Biochemist: A lone aspartate sits on an otherwise largely hydrophobic helix of this target, a predicted aconitase subunit 2 from Pseudomonadota.

The target sequence is: MTIASPRVLTHGVARGTIALLLQPLSLWGGLHLDDGTICDVNHPQHGLSLAGKVLAMRAARGSSSSSSALVEAARRGVAPAAIILARPDPILAIGSLVAADLYGLQIPVILFPEDAWHRIPADGEALVDASASGCRVDFAVL

The starting design, an 83-residue minibinder, is: SRFEITKELREELTKRLARLWKEAEEKGEDPKEIHRRLQKLLGEFGGEVAAKHSPAKTKRVLGFIEKVRGRFKRVIEEMEADQ

Co-folded model of the target and the binder:
């Protein structure tokens, strides 16, 4: 049985508490840029802080403005430390690249295999190590 | 500083890229069409910068444009492989 490896969209090394989302989030309008909390009142995790966490969601909700939201959250120091997705997302990848280029802020964006998604713990910490040589994601449930 | 000299132009490109992707998502455009529109946007932006700004500023912005092109191409490849 072969499980696909995580894949890199943008580089970086990050560690933090896992924020595993129950449903997709649009960072545009759904992330409060003053403190990094989920401010979409219709999201089941409304009020959860994403600042400095390893955000895991299968896909972003389809808002094209999320690249700008990610860059601004990074500038303000309230962005996630890393983003784990099941589906490729050019908006978040561009936002991550721009944050790195403009502000020197590393927010790795990676793809985690859909068939292994259930292995992402809802509680605990993750280490994301995304480089040109590959992607490693380690989970620690404590 | 040289970083500050080009900051405004890179932010403007970011805004245009975000708009491009928003429009493409709303239309349900396939990855190849998104790539074509990206190439057009990057070429037009580079031409605008070259027409209005010093050679040094232009060179730095063109370097950023190439980074964007590379990452967008990678994301498009992953979208196609996700089939």
């Amino acid at each position: 049985m072969t499980i696909a490896s995580p894949r890199v969209l943008t580089h970086g090394v990050a560690r933090g508490t896992i924020a595993l989302l129950l449903q997709p989030l649009s960072l545009w309008g759904g992330l409060h840029l003053d403190d990094g909390t989920i401010c979409d009142v219709n999201h089941p995790q409304h009020g959860l802080s994403l600042a400095g966490k390893v955000l895991a969601m299968r896909a972003a909700r389809g808002s094209s403005s999320s690249s700008s939201a990610l860059v601004e959250a990074a500038r303000r120091g309230v962005a996630p430390a890393a983003i784990i997705l099941a589906r490729p997302d050019p908006i978040l990848a561009i936002g991550s690249l721009v944050a790195a280029d403009l502000y020197g802020l590393q927010i790795p964006v990676i793809l985690f295999p859909e068939d292994a998604w259930h292995r992402i713990p809802a509680d605990g910490e993750a280490l994301v190590d995304a480089s040109a040589s590959g992607c490693r994601v380690d989970f620690a449930v404590l | 500083s040289r970083f500050e000299i080009t900051k405004e132009l890179r932010e403007e490109l970011t805004k245009r890229l975000a708009r491009l992707w928003k429009e493409a998502e709303e239309k349900g455009e396939d990855p190849k069409e998104i790539h074509r529109r990206l190439q057009k946007l990057l070429g037009e932006f580079g031409g605008e910068v070259a027409a209005k700004h010093s050679p040094a500023k232009t060179k730095r912005v063109l370097g950023f444009i190439e980074k964007v092109r590379g990452r967008f191409k990678r994301v498009i490849e992953e979208m196609e492989a996700d089939q």

Structural biologist: However plausible they sound, the structures and binding effects I describe are computed, not measured. Each candidate is compared with the template, meaning the best design so far.

Biochemist: How does E25W, in the binder's first helix, affect recognition of the target?

Structural biologist: The starting design has no reliable placement, so E25's partners are unknown. Predicted recognition suffers. The tryptophan version cannot be placed either, so contacts offer no explanation.

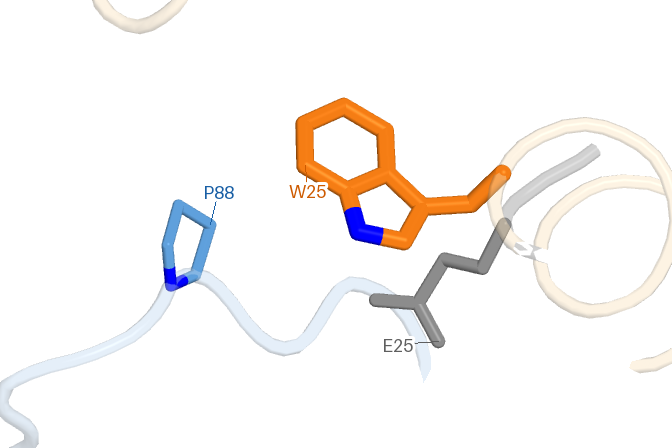
E25W with target P88, the old binder laid onto the new pose, showing the old side chain in gray, the new in orange and target residues in blue. Here and below, any dashes link polar atoms that lie close in one sampled model; a bond that most other predictions lack is treated as absent in the text.

Biochemist: Suppose K7Q were present in that helix. Would this be a poorer binder?

Structural biologist: K7's contacts are equally uncertain. No, it is predicted to be about as good as before, and its placement remains unresolved.

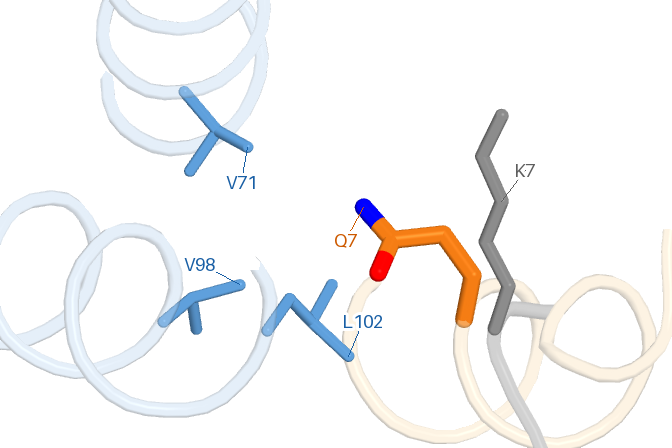
K7Q with target V71, V98 and L102, the old binder laid onto the new pose.

Biochemist: Would ordering V75E, in the third helix, give me a better binder?

Structural biologist: I cannot assign V75 a partner. No, expect a worse one. Charge may be unwelcome at a hydrophobic position, but without a dependable complex that is conjecture.

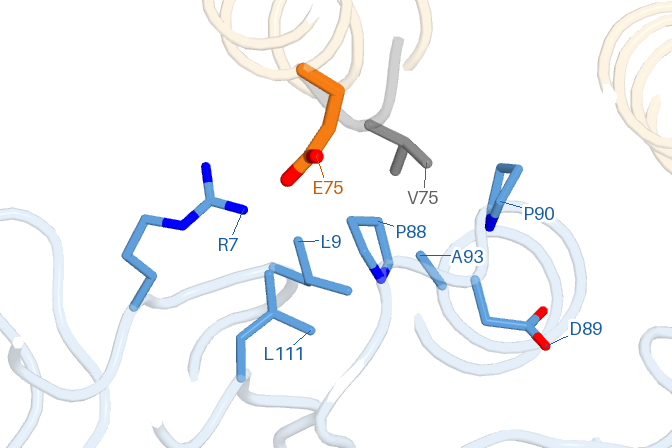
V75E with target R7, L9, P88 and P90.

Biochemist: How would you classify F64K, also in the third helix?

Structural biologist: F64 has no trustworthy contacts to start from. The replacement is computed to reduce affinity. Lost aromatic packing is a possible cause, though the binding geometry stays unclear.

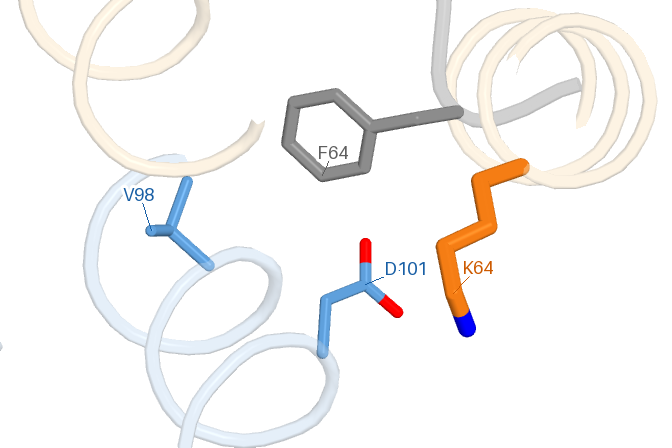
F64K with target V98 and D101.

Biochemist: What does R10Y, in the first helix, do to recognition?

Structural biologist: R10's partners are likewise unknown. Predicted recognition improves greatly. The binder now takes a definite position, with Y10 lying against target V98, D101 and L102 and hydrogen bonding to D101, that lone aspartate. Tyrosine probably suits this mixed patch by offering both a broad ring and a polar tip. This candidate becomes the template.

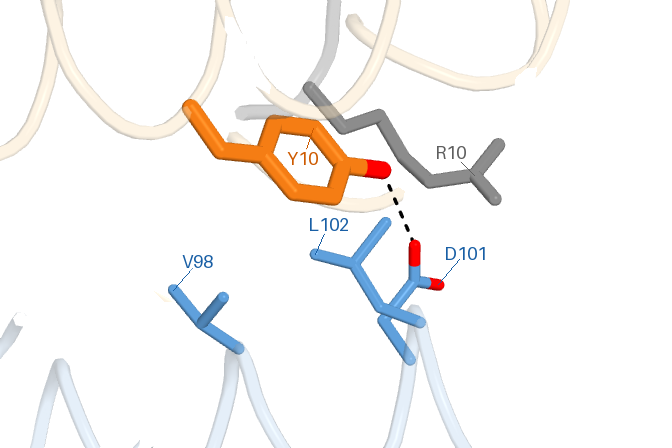
R10Y with target V98, D101 and L102.

Biochemist: Would T14S, one turn along, make it a poorer binder?

Structural biologist: T14 rests against target I94. Yes, a far poorer one is predicted. Serine only grazes target S67, I94 and V98, and binder K7 ends up near the similarly charged target R75. Threonine's extra methyl group seems to supply important packing, so T14 stays.

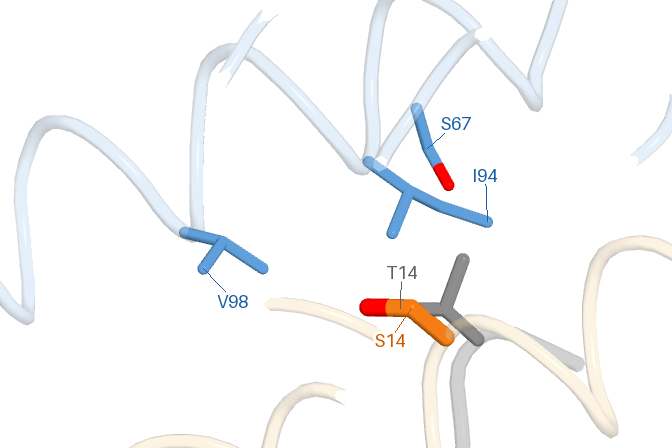
T14S with target S67, I94 and V98.

Biochemist: Would I get a better binder by ordering R74V?

Structural biologist: R74, in the third helix, only brushes V8 and L9 on a target strand. Yes, the prediction is a better binder. V74 nestles against L9, and binder E77 gains a salt bridge to target R7, although binder V75 and E78 lose their packing against L9 and R7 respectively. A compact hydrophobe likely fits beside leucine better than a long cation does. The template takes on V74.

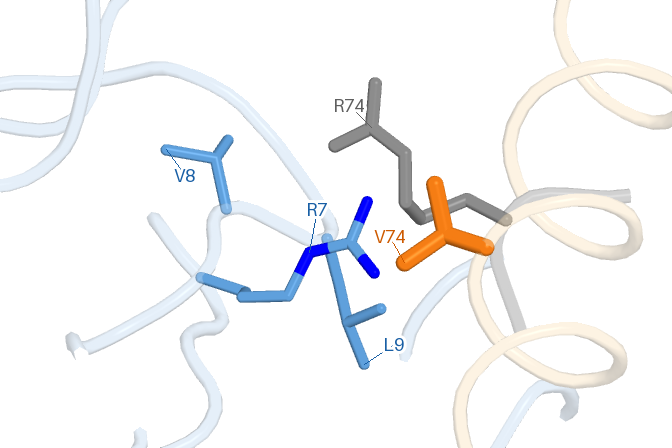
R74V with target R7, V8 and L9.

Biochemist: Is E77W affinity-enhancing, affinity-reducing or neutral?

Structural biologist: E77 holds that new salt bridge to target R7. The replacement is predicted to be strongly affinity-reducing. Tryptophan finds no lasting partner, and binder V74 and V75 come away from target L9 and P88. New contacts elsewhere, including binder M79 against P88, do not compensate. The charge pair may help anchor this end of the helix.

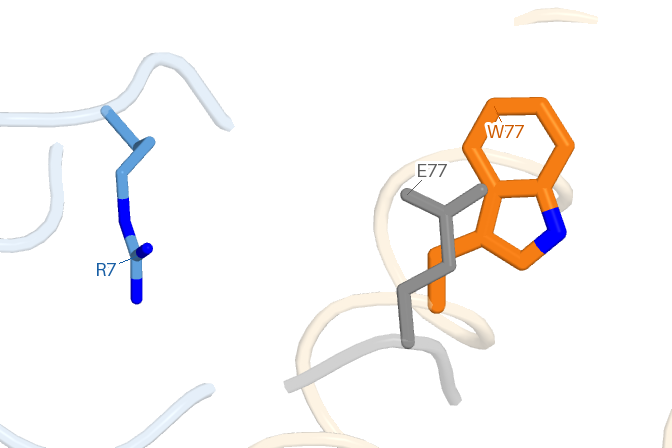
E77W with target R7.

Biochemist: Can you help me understand how R71V affects recognition?

Structural biologist: R71, in the third helix, hydrogen bonds to the backbone of target L9 and leans on L97. Modelled recognition improves. Valine settles among target L9, P90, A93 and L97. Binder K67, V68 and V74 gain packing against target L97, I94 and R7 respectively, while binder F72 leaves I94. Filling this nonpolar hollow apparently outweighs the lost hydrogen bond. V71 joins the template.

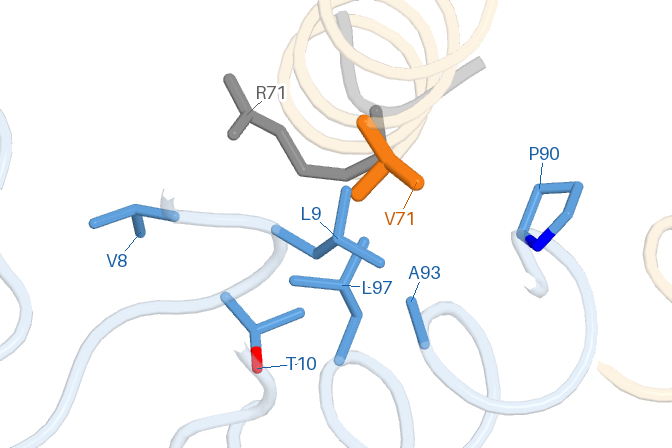
R71V with target L9, P90, A93 and L97.

Biochemist: Suppose Y10R put the arginine back. Would binding be poorer?

Structural biologist: Y10 covers target V98, D101 and L102, with its hydrogen bond to D101. Yes, predicted binding is poorer. Arginine forms a salt bridge with D101 and still reaches L102, but misses V98. Binder R60 also loses its bonds to D101, and binder T6 leaves L102. Charge pairing seems an inadequate substitute for the ring.

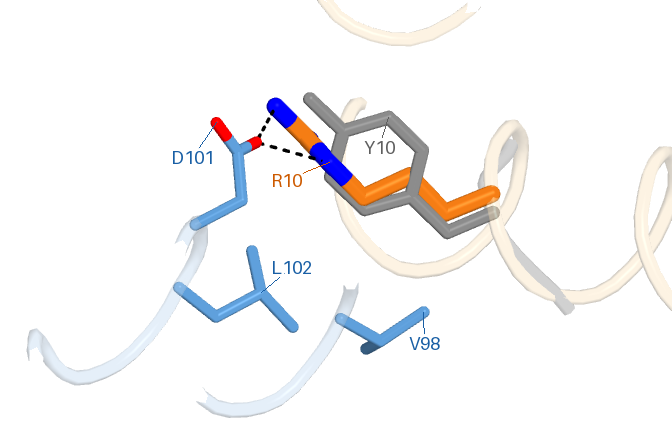
Y10R with target V98, D101 and L102.

Biochemist: Would ordering F64L improve on the template?

Structural biologist: F64 now lies across target L97, V98 and D101. No, expect an equivalent binder. Leucine keeps only L97, which suggests that a smaller hydrophobe is enough here. The template retains F64.

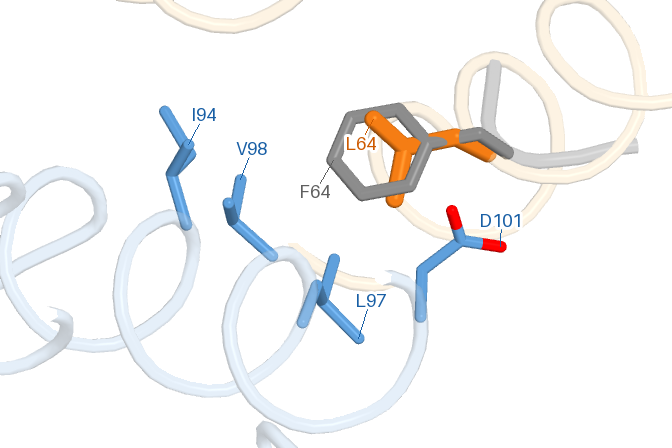
F64L with target I94, L97, V98 and D101.

Biochemist: How would you classify the charge reversal R60E?

Structural biologist: R60, in the third helix, makes a salt bridge with target D101 and a hydrogen bond to its backbone. The computed effect is neutral. Glutamate puts a negative charge near D101, but binder K67 picks up a salt bridge to that aspartate, perhaps offsetting the cost.

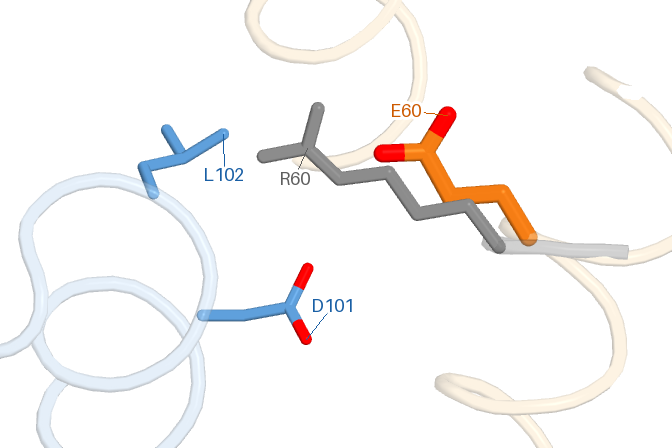
R60E with target D101 and L102.

Biochemist: And how does recognition respond to R60D?

Structural biologist: It replaces the same arginine bonded to target D101. Predicted recognition looks essentially the same. The shorter acid makes no persistent contact and nothing steps in, so R60's bonds probably contribute little overall. Neither acid is carried forward.

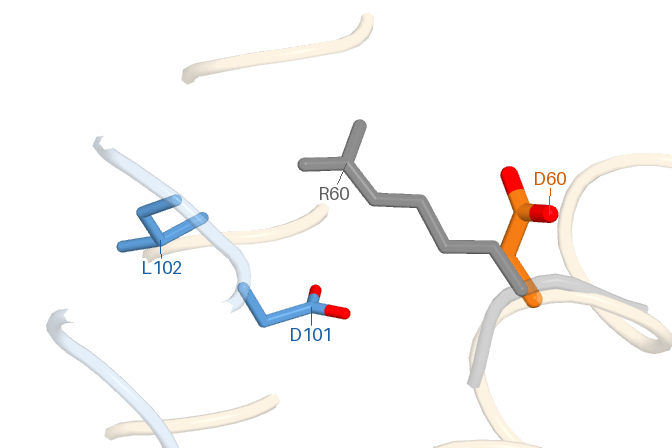
R60D with target D101 and L102.

Biochemist: With D82A, would the binder be poorer?

Structural biologist: D82, at the end of the third helix, has no stable partner on the target. No, it is modelled as about equally good. Alanine has none either, as expected outside the interface.

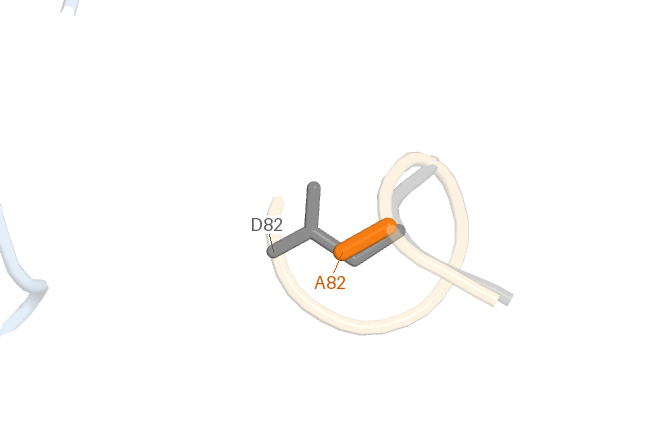
D82A, with no target residue close enough to be drawn.

Biochemist: Would E78D be a better binder to order?

Structural biologist: E78 pairs with the charge of target R7 and sits against L111. No, the prediction is an equivalent one. Aspartate gives up the salt bridge and touches target P88 and L111. Binder E77 still pairs with R7, which may make a second bridge dispensable.

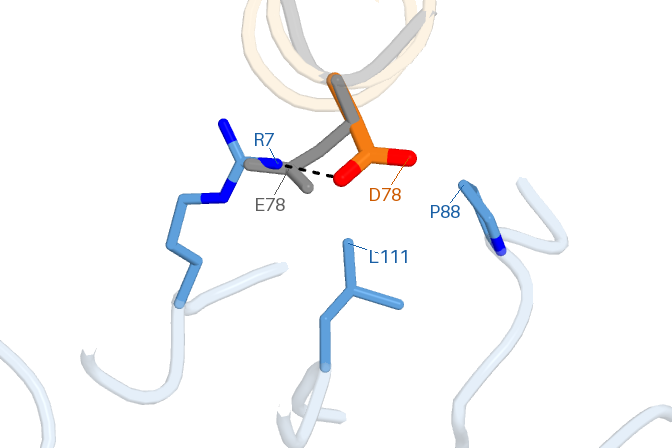
E78D with target R7, P88 and L111.

Biochemist: Does A18I enhance affinity, reduce it or leave it alone?

Structural biologist: A18, in the first helix, meets target S64 and I91. The replacement is predicted to be neutral. Isoleucine meets the same residues, so there appears to be room for bulk but little reward.

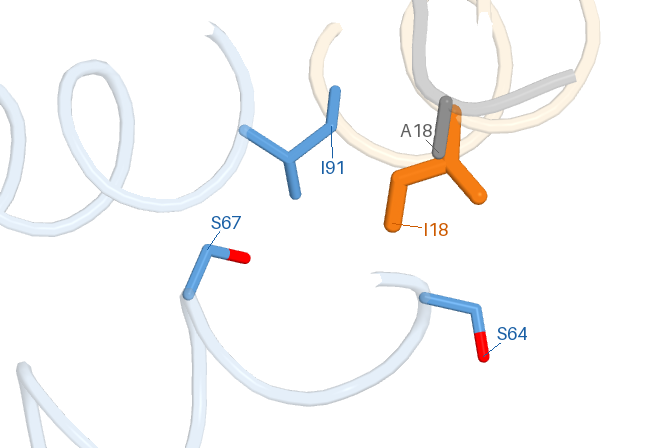
A18I with target S64, S67 and I91.

Biochemist: What happens to recognition with W21Y?

Structural biologist: W21, a turn further on, covers target P90 and I91. Computed recognition is essentially unchanged. Tyrosine keeps only P90, while binder F72 and E78 gain packing against target I94 and P88, possibly balancing the loss.

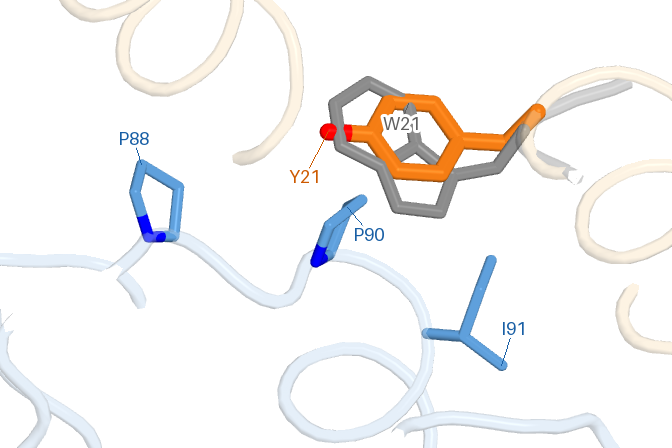
W21Y with target P88, P90 and I91.

Biochemist: Suppose Y10I were present. Would that be a poorer binder?

Structural biologist: Y10 still spans target V98, D101 and L102 and hydrogen bonds to D101. Yes, a poorer one is expected. Isoleucine reaches only V98, binder F3 and T6 lose target L102, and binder A18 loses target I91. A short hydrophobe apparently cannot match tyrosine's reach and polar tip.

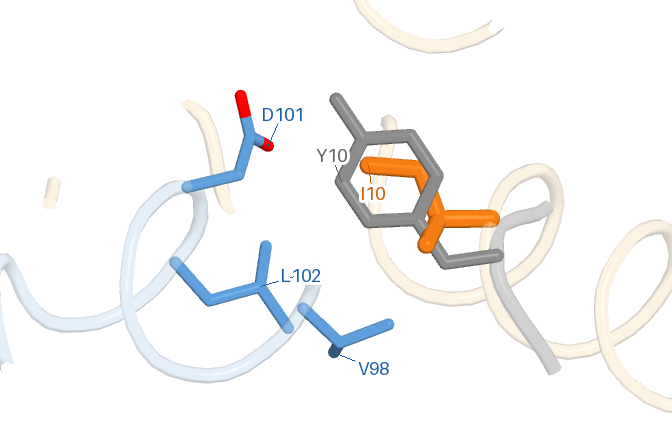
Y10I with target V98, D101 and L102.

Biochemist: Which candidate ranks best overall?

Structural biologist: The one carrying R10Y, R74V and R71V, which has a confidently modelled interface and is predicted to bind far better than the start.

Its sequence is: SRFEITKELYEELTKRLARLWKEAEEKGEDPKEIHRRLQKLLGEFGGEVAAKHSPAKTKRVLGFIEKVRGVFKVVIEEMEADQ

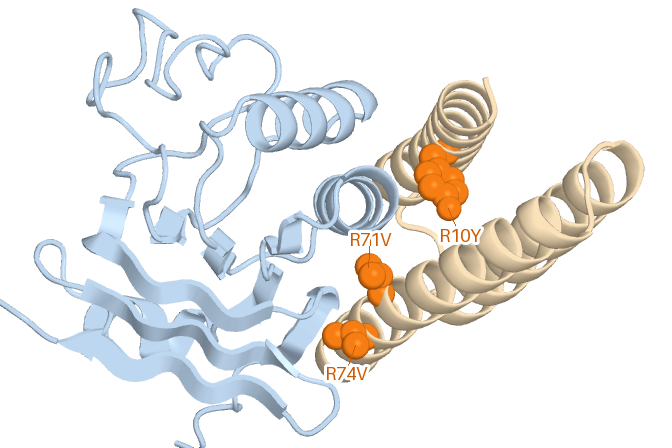
The whole final complex, with the target in pale blue, the binder in pale orange and the side chains that differ from the start as orange spheres.

Biochemist: So what does this target want from a binder?

Structural biologist: The predictions favor close nonpolar packing from the binder's first and third helices, with a few well-placed polar groups. In the first helix, that means tyrosine at 10 for target V98, D101 and L102, and threonine at 14 against target I94. In the third, it means valine at 71 among target L9, P90, A93 and L97, valine at 74 beside L9, and glutamate at 77 facing target R7.

Binder positions 18, 21, 60, 78 and 82 tolerate the replacements tried, and 64 accepts leucine as well as phenylalanine. The predictions disfavor arginine or isoleucine at 10, serine at 14, arginine at 71 or 74, and tryptophan at 77. They also disfavor lysine at 64, glutamate at 75 and tryptophan at 25, though with no reliable structure to say why. Even beside target D101, they favor a ring that packs and hydrogen bonds over an opposite charge.